User: The target is a bacterial SnoaL-like domain-containing protein, and the binder is a nanobody. Where do they meet?

Target sequence: MAIALPKPIADYFAADAAKDADGVARCFSDEAIVRDEGHAYSGRDAIRQWKTASSQKYSYTVEPVAIAMEGDRTVVTGHVAGDFPGSPVDLRYGFTLDGGKIAGLEIVA

Starting nanobody: QLQLVESGGGLVQAGGSMRLSCAASRNTENKLVGWHRQAPGKQRELVAKISGDSGDYADSVKGRFTISRDNTKNTVYLQMNSLKVEDTAVYYCAAVNLSLTKLYWGQGTQVTVSS

A model of the two together, with the target as the first chain:
């Protein structure tokens, strides 16, 4: 059974599964920030480019298996499996939501 | 760019121990880091991985190998005990960031276990 996700988060994972970097970017607000290894990717164009890099590098699936609120973040635990070293792994997707869009994302272990 | 350099390989008798080091040019604390090996004629296989302080191991090495991380030295270790001839391989260190956007491999270090 799939877990229930807020619509912008469900759309994020659906677009990611389709390798649709433009679709992923559209889930974010215009001034959204993705944080990755201390670098901030600000705005939809930067986020599109960030997602394109992963989509071209690996073949992977993400199954959302848990969701919880941690402070003002919506944290989705995803079971990630694919051709990257160390697969499979559970990763925590820390989303910040605003106005029906994703305002921030940081992926942690 | 993250650079990974393996060291510590060599020749060892079966039953012996050896410690491999993976020196990273930058902190790996927020990365999935693993040791892989490739024996002659075989596909590269995951041996051990570490995320945070938690290690996970292939069945073939459980109880014999231990992965650990020293963030002050940017180094990940593979302690290999009770070595078997079957452990003979080139051992590679790999790191991938948690967003799965970047992959880094070392050049490998040879481990040869003689009977």
């Amino acid at each position: 059974m799939a877990i229930a996700l807020p619509k912008p988060i469900a759309d994020y994972f659906a677009a990611d599964a389709a390798k649709d970097a433009d679709g992923v970017a559209r889930c974010f607000s215009d001034e959204a920030i993705v944080r990755d290894e201390g670098h901030a990717y600000s705005g939809r164009d930067a986020i599109r480019q960030w997602k394109t890099a992963s989509s071209q590098k690996y073949s992977y699936t993400v199954e959302p298996v848990a969701i919880a609120m941690e402070g003002d973040r919506t944290v989705v635990t995803g079971h990630v499996a694919g051709d990257f070293p160390g697969s499979p792994v559970d990763l925590r997707y820390g989303f910040t939501l605003d106005g029906g869009k994703i305002a921030g994302l940081e992926i942690v272990a | 760019q993250l650079q990974l350099v393996e060291s510590g390989g060599g020749l060892v008798q079966a039953g012996g121990s050896m410690r491999l080091s993976c020196a990273a040019s930058r902190n790996t604390e927020n990365k999935l880091v693993g040791w892989h090996r490739q024996a002659p004629g075989k596909q590269r296989e995951l041996v051990a991985k570490i995320s945070g302080d938690s290690g996970d191991y292939a069945d073939s090495v459980k109880g014999r190998f231990t992965i650990s991380r020293d963030n002050t030295k940017n180094t990940v270790y593979l302690q290999m005990n009770s070595l078997k001839v079957e452990d003979t391989a080139v051992y590679y260190c790999a790191a991938v960031n948690l967003s799965l956007t970047k992959l880094y491999w070392g050049q490998g270090t040879q481990v040869t276990v003689s009977s």

Advisor: The target's site includes an acidic pair, Asp36 and Glu37, the aromatic residues Trp50, Tyr58 and Tyr60, a loop from Phe84 to Pro88, and a hydrophobic patch around Val89, Leu91 and the C-terminal Ala109. Numbering runs sequentially along each chain, with no antibody scheme. All structures and binding outcomes here are predicted rather than measured.

User: Before I order Leu98Ile as the first step, does it hurt binding?

Advisor: Yes, predicted binding suffers. Leu98, in CDR3, rests against the target's Leu91, Val108 and Ala109. Isoleucine branches closer to the backbone and may fit that patch less well, but the variant has no reliable modelled placement to confirm this.

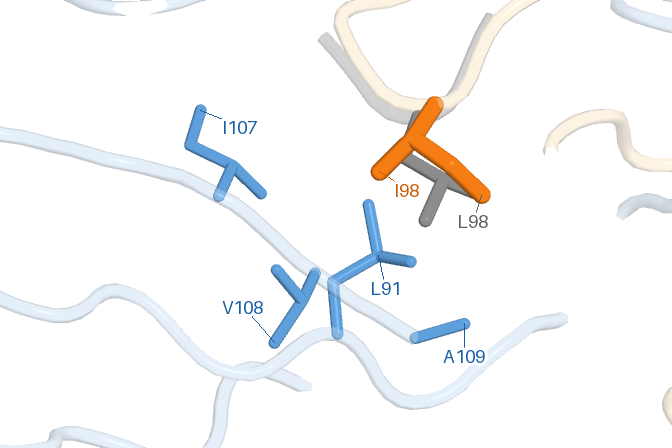
Leu98Ile, with the old side chain gray, the new one orange, and target residues Leu91, Ile107, Val108 and Ala109 blue. Only one of the repeated predictions is pictured each time, with dashes for its possible hydrogen bonds; the description keeps to bonds found in a majority of the models.

User: Is Ser99Met likely to gain or lose affinity?

Advisor: Likely neither; predicted affinity holds. Ser99 in CDR3 hydrogen-bonds to the target's Asp36 and touches its Trp50. Methionine gives up the bond but lies against both, also reaching target Leu105 and Ile107. The trade appears even, and the starting nanobody remains the working design.

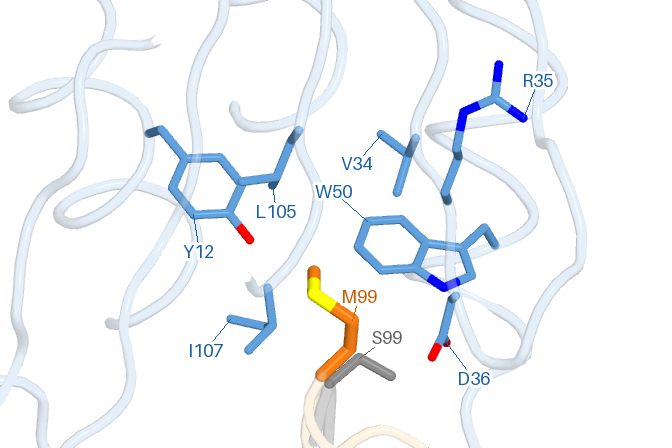
Ser99Met among target residues Asp36, Trp50, Leu105 and Ile107.

User: Does the Leu103Ser variant hold on more tightly?

Advisor: Seemingly yes, and the predicted gain is large. Leucine at this CDR3 position leans on the target's Tyr58 and Pro85, whereas serine hydrogen-bonds to that tyrosine. A small polar partner probably suits it better than hydrophobic bulk. The mutation enters the working design.

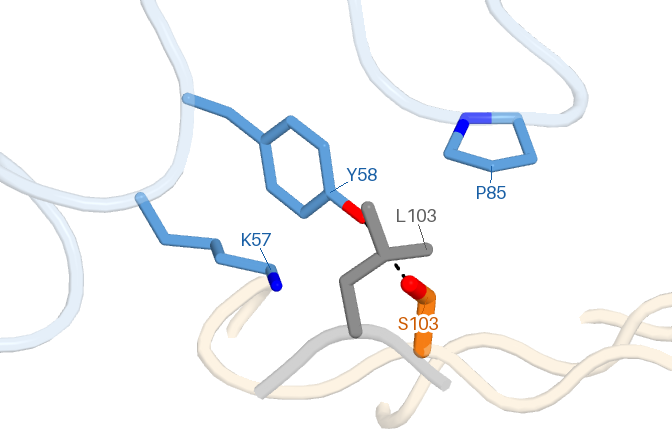
Leu103Ser beside target residues Lys57, Tyr58 and Pro85.

User: What's Glu29Tyr likely to do to binding?

Advisor: Likely nothing, by the prediction. Neither glutamate nor tyrosine keeps a lasting contact with the target from this CDR1 position, which may be why exchanging a charge for a ring matters so little. Glu29 stays.

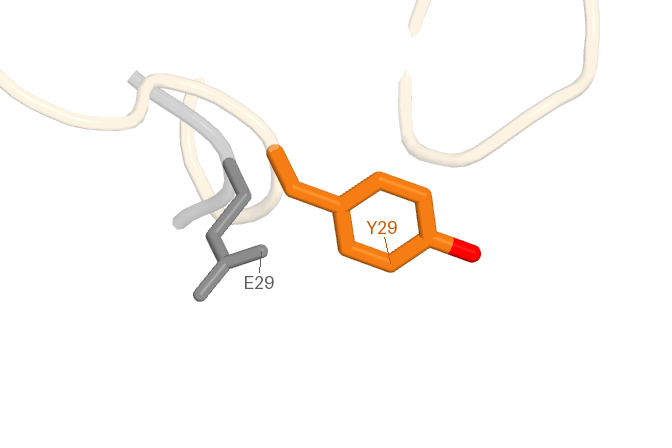
Glu29Tyr, with no target residue near enough to draw.

User: Would ordering Lys49Tyr together with Asn97Arg cost me binding?

Advisor: Yes, predicted binding suffers badly. Lys49 in CDR2 hydrogen-bonds to the target backbone at Gly86 and Pro88, while Asn97 in CDR3 touches target Glu37. The variant cannot be placed with confidence. Losing the lysine's bonds is a plausible cause, but this step cannot separate the two mutations.

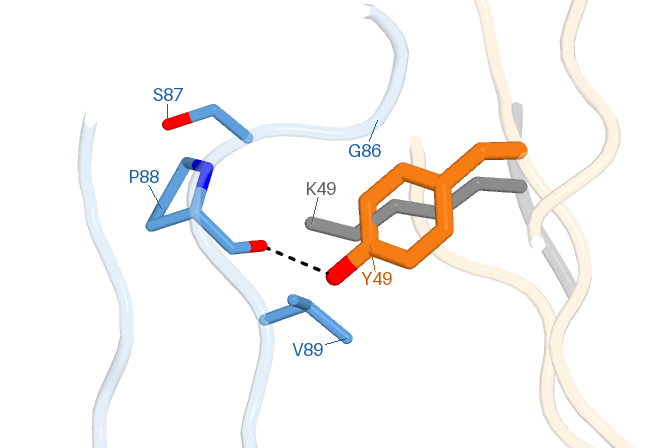
Lys49Tyr by target residues Gly86, Ser87, Pro88 and Val89.

User: Assess whether Ser51Leu gains or loses affinity.

Advisor: It is predicted to gain. Ser51 in CDR2 only grazes the target's Val89 and Ala109, while leucine settles against that alanine, plausibly because a longer nonpolar side chain bridges the gap. Binder Ser99 also gains a backbone hydrogen bond to target Ser54. Leu51 joins the working design.

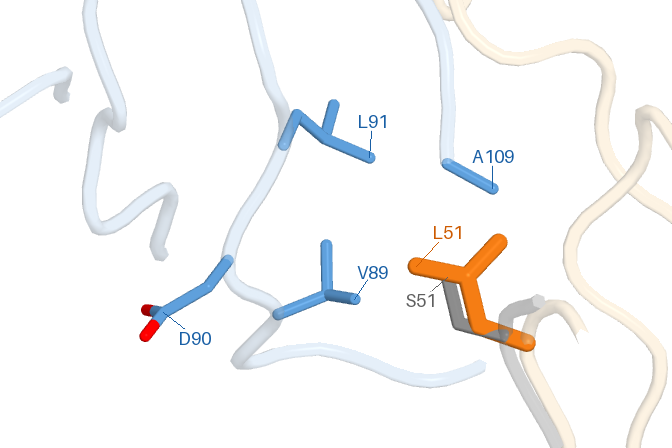
Ser51Leu facing target residues Val89, Leu91 and Ala109.

User: Does Leu100Met with Thr101Ser tighten the grip?

Advisor: Seemingly not; the modelled grip stays similar. In CDR3, methionine meets the target's Tyr60 and Phe84 as leucine does, and serine keeps threonine's contact with target Ser54 but not Ala53. Among other shifts, binder Leu98 exchanges target Ala109 for Leu91. Both mutations roughly preserve the chemistry, which may explain the tolerance. Neither is kept.

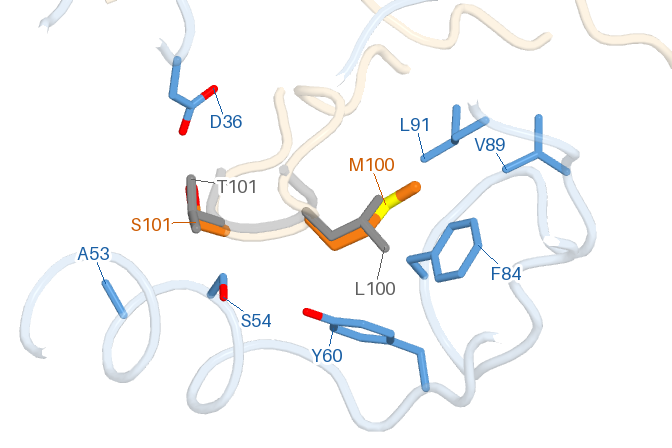
Leu100Met and Thr101Ser with target residues Ala53, Ser54, Tyr60 and Phe84.

User: What should I expect from Asn30Phe?

Advisor: It is expected to diminish binding. Either side chain at this CDR1 position merely brushes the target's Glu37. However, binder Lys31 loses its salt bridge to that glutamate, and binder Ser99 its backbone bond to target Ser54. Other contacts form, but the ring may unsettle its neighbours more than these repay.

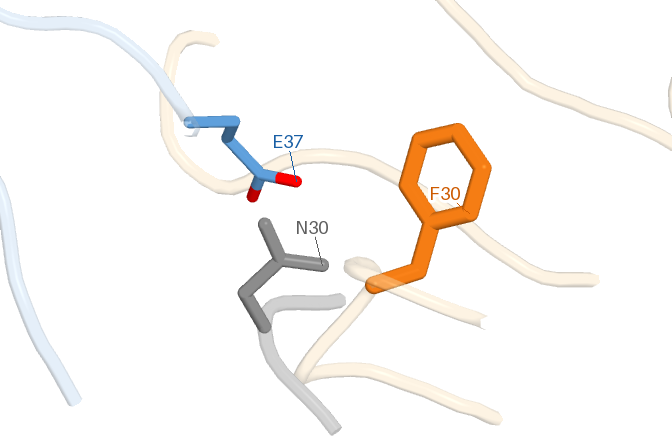
Asn30Phe near target Glu37, with the old binder laid onto the new pose.

User: Before Leu51Phe goes on the order sheet, does it hurt binding?

Advisor: Yes, computed binding falls steeply. Phenylalanine extends leucine's contact with target Ala109 to Val89 and Leu91, yet binder Leu98 loses touch with that alanine. The ring may crowd a patch that CDR2 and CDR3 share. Serine seems too small here and phenylalanine too bulky, so leucine stays.

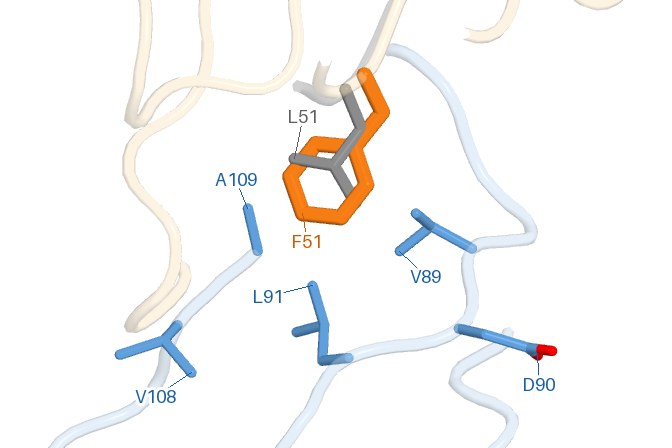
Leu51Phe against target residues Val89, Leu91, Val108 and Ala109.

User: Would Gly55Thr gain affinity or lose it?

Advisor: Probably neither; computed affinity holds. This CDR2 position makes no persistent target contact with either residue. Binder Ser99 loses its bond to target Ser54, and binder Thr101 its contact with target Ala53, apparently at little cost. The working design keeps glycine.

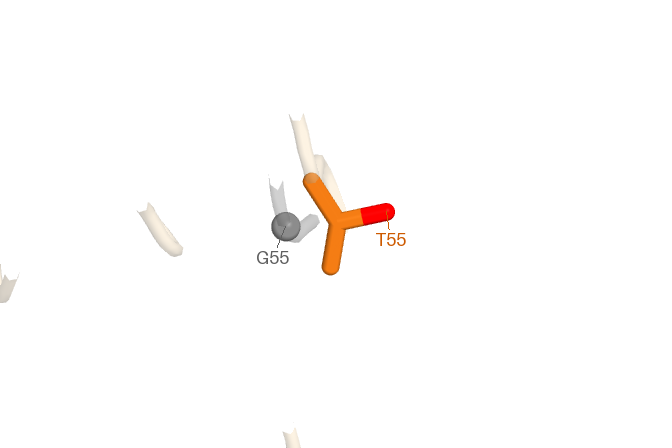
Gly55Thr, with no target residue within drawing range.

User: Does a variant with Gly52Tyr and Val96Phe hold the target more tightly?

Advisor: Seemingly not; its predicted grip loosens greatly. Gly52 in CDR2 hardly reaches the target's Ala109, whereas tyrosine presses against it. Val96 in CDR3 sits on target Pro85, and phenylalanine adds a contact with target Tyr58. These extra contacts do not explain the loss. One or both rings may be too large for the space, but the step cannot say which, and both are dropped.

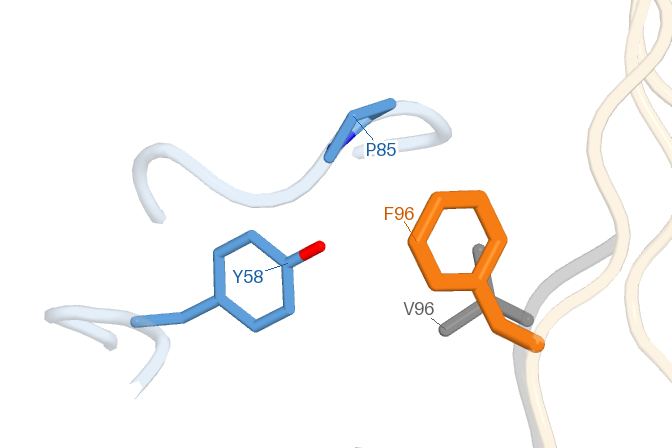
Val96Phe next to target residues Tyr58 and Pro85.

User: What are Lys31Leu and Ser99Gly together likely to do to binding?

Advisor: They are predicted to enhance it. In CDR1, Leu31 rests against target Glu37 in place of the lysine's salt bridge, and binder Arg26 takes up a salt bridge there instead. Gly99 sheds serine's contacts with target Trp50 and Ser54 but makes a backbone hydrogen bond to Asp36, which binder Asn97 now bonds to as well. Glycine may let CDR3 settle against the acidic pair, though neither mutation can be credited alone. Both are carried forward.

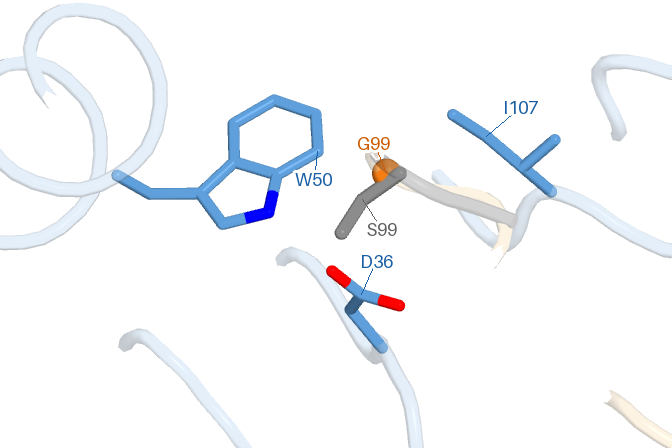
Ser99Gly with target residues Asp36, Trp50 and Ile107.

User: If I order Val96Trp, does it hurt binding?

Advisor: Yes, modelled binding suffers severely. Tryptophan keeps valine's contact with the target's Pro85, spreads onto its Gly86 and Tyr58, and hydrogen-bonds to that tyrosine. Meanwhile binder Ser103 loses its own bond to the tyrosine, and binder Leu32 comes away from target Phe84. The large ring seems to make its contacts at the expense of better-placed ones, so Val96 stays.

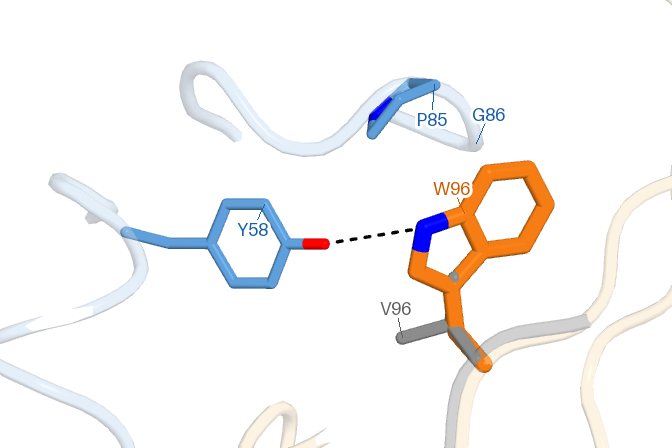
Val96Trp beside target residues Tyr58, Pro85 and Gly86.

User: Is the Lys49His variant likely to gain or lose affinity?

Advisor: It is predicted to lose a great deal. Lysine's hydrogen bonds to the target backbone at Gly86 and Pro88 disappear, and the nanobody sits differently, with histidine against target Tyr58 and Pro85. Histidine is shorter and mostly uncharged, so it probably cannot replace a long, flexible amine reaching for backbone carbonyls. The working design keeps lysine.

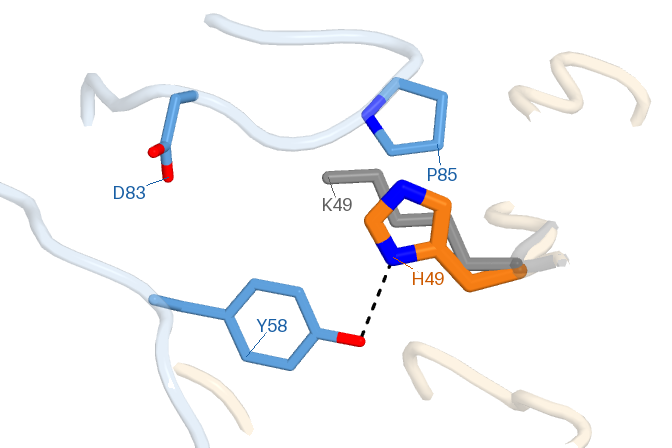
Lys49His with target residues Tyr58, Asp83 and Pro85, the old binder overlaid on the new pose.

User: Does Tyr104Arg give a tighter hold?

Advisor: Seemingly not; the computed hold stays much the same. Tyr104 in CDR3 lies against the target's Glu37 and hydrogen-bonds to it. Arginine makes a salt bridge there instead, and binder Ser103 gains a backbone bond to target Tyr58, but binder Lys102 loses its own bridge to the glutamate. One positive charge appears simply to replace another, and Tyr104 is retained.

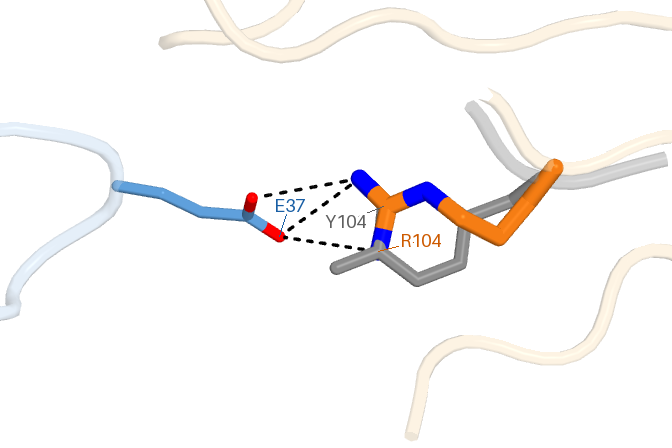
Tyr104Arg facing target Glu37.

User: What's Leu32Trp likely to do?

Advisor: Likely diminish predicted binding, and sharply. Leu32 in CDR1 nestles against the target's Phe84, Gly86 and Val89. Tryptophan keeps the last two but exchanges Phe84 for Pro85, while binder Leu100 picks up target Tyr58. A broad, rigid ring probably cannot follow the contour of this loop as leucine does, so leucine remains.

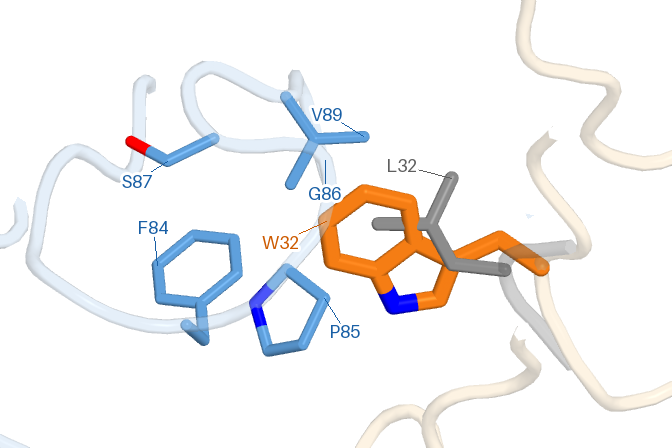
Leu32Trp along target residues Phe84, Pro85, Gly86 and Val89.

User: Before I order Val96Trp paired with Asn97Lys, does the pair hurt binding?

Advisor: Yes, the predicted loss is large. Trp96 again extends valine's contact from target Pro85 to Gly86. Asn97 hydrogen-bonds to target Asp36 and leans on Glu37, whereas lysine only skims these and the target's His39 and Tyr41. Binder Arg26, Lys102 and Tyr104 each lose an interaction with the glutamate too. The lysine may disturb that network, but Val96Trp is already very costly alone, so its partner's share is unclear. Neither is kept.

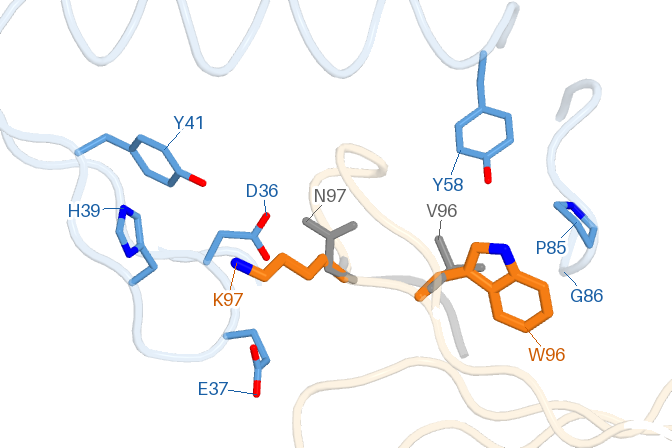
Val96Trp and Asn97Lys among target residues Asp36, Glu37, His39, Tyr41, Pro85 and Gly86.

User: Assess whether Lys49Ile gains or loses affinity.

Advisor: It is expected to lose much of its affinity. Isoleucine still touches the target's Gly86, but its side chain cannot make lysine's hydrogen bonds to the backbone there and at Pro88. Together with the histidine and tyrosine variants, this suggests that the position depends on lysine's reach and amine, and that contact alone is no substitute.

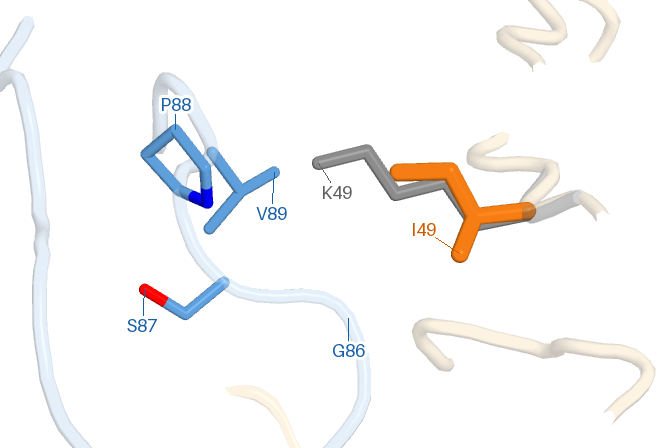
Lys49Ile by target residues Gly86, Ser87, Pro88 and Val89.

User: Which design ranks best overall?

Advisor: The working design carrying Lys31Leu, Ser51Leu, Ser99Gly and Leu103Ser. It is predicted to bind far better than the starting nanobody, and its interface is modelled with confidence.

Final nanobody: QLQLVESGGGLVQAGGSMRLSCAASRNTENLLVGWHRQAPGKQRELVAKILGDSGDYADSVKGRFTISRDNTKNTVYLQMNSLKVEDTAVYYCAAVNLGLTKSYWGQGTQVTVSS

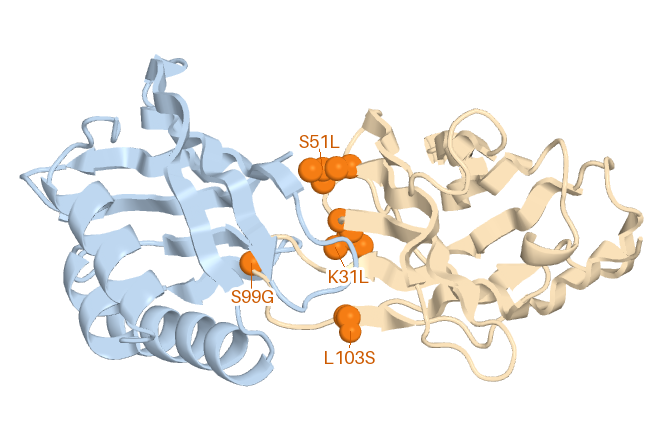
The whole final complex, with the target pale blue, the binder pale orange, and the side chains that differ from the start as orange spheres.

User: What does this target want from a binder?

Advisor: At the target's Phe84 to Pro88 loop, the predictions favor binder Lys49 bonding to the backbone, with modest aliphatic side chains at Leu32 and Val96. The binder's framework residues His36 and Trp105 also rest on target Pro85. Nearby, they favor a small polar residue, binder Ser103, to hydrogen-bond with target Tyr58. Binder Leu51 and Leu98 cover the target's hydrophobic C-terminal end, and binder Leu100 meets its Tyr60 and Phe84, where methionine also seems tolerated.

At the acidic pair, the favored arrangement has binder Asn97 and the Gly99 backbone bonding to target Asp36, while binder Arg26, Leu31, Lys102 and Tyr104 surround target Glu37. A further positive charge at binder position 104 brings no clear predicted benefit, and neither do the mutations at positions 29 and 55, which lack steady contacts.

The predictions argue against replacing Lys49, putting isoleucine at 98, or placing aromatic rings at binder positions 30, 32, 51 and 96. Several of those rings touch more of the target and still fare worse, so this site appears to reward side chains of fitting size and well-placed hydrogen bonds over added bulk.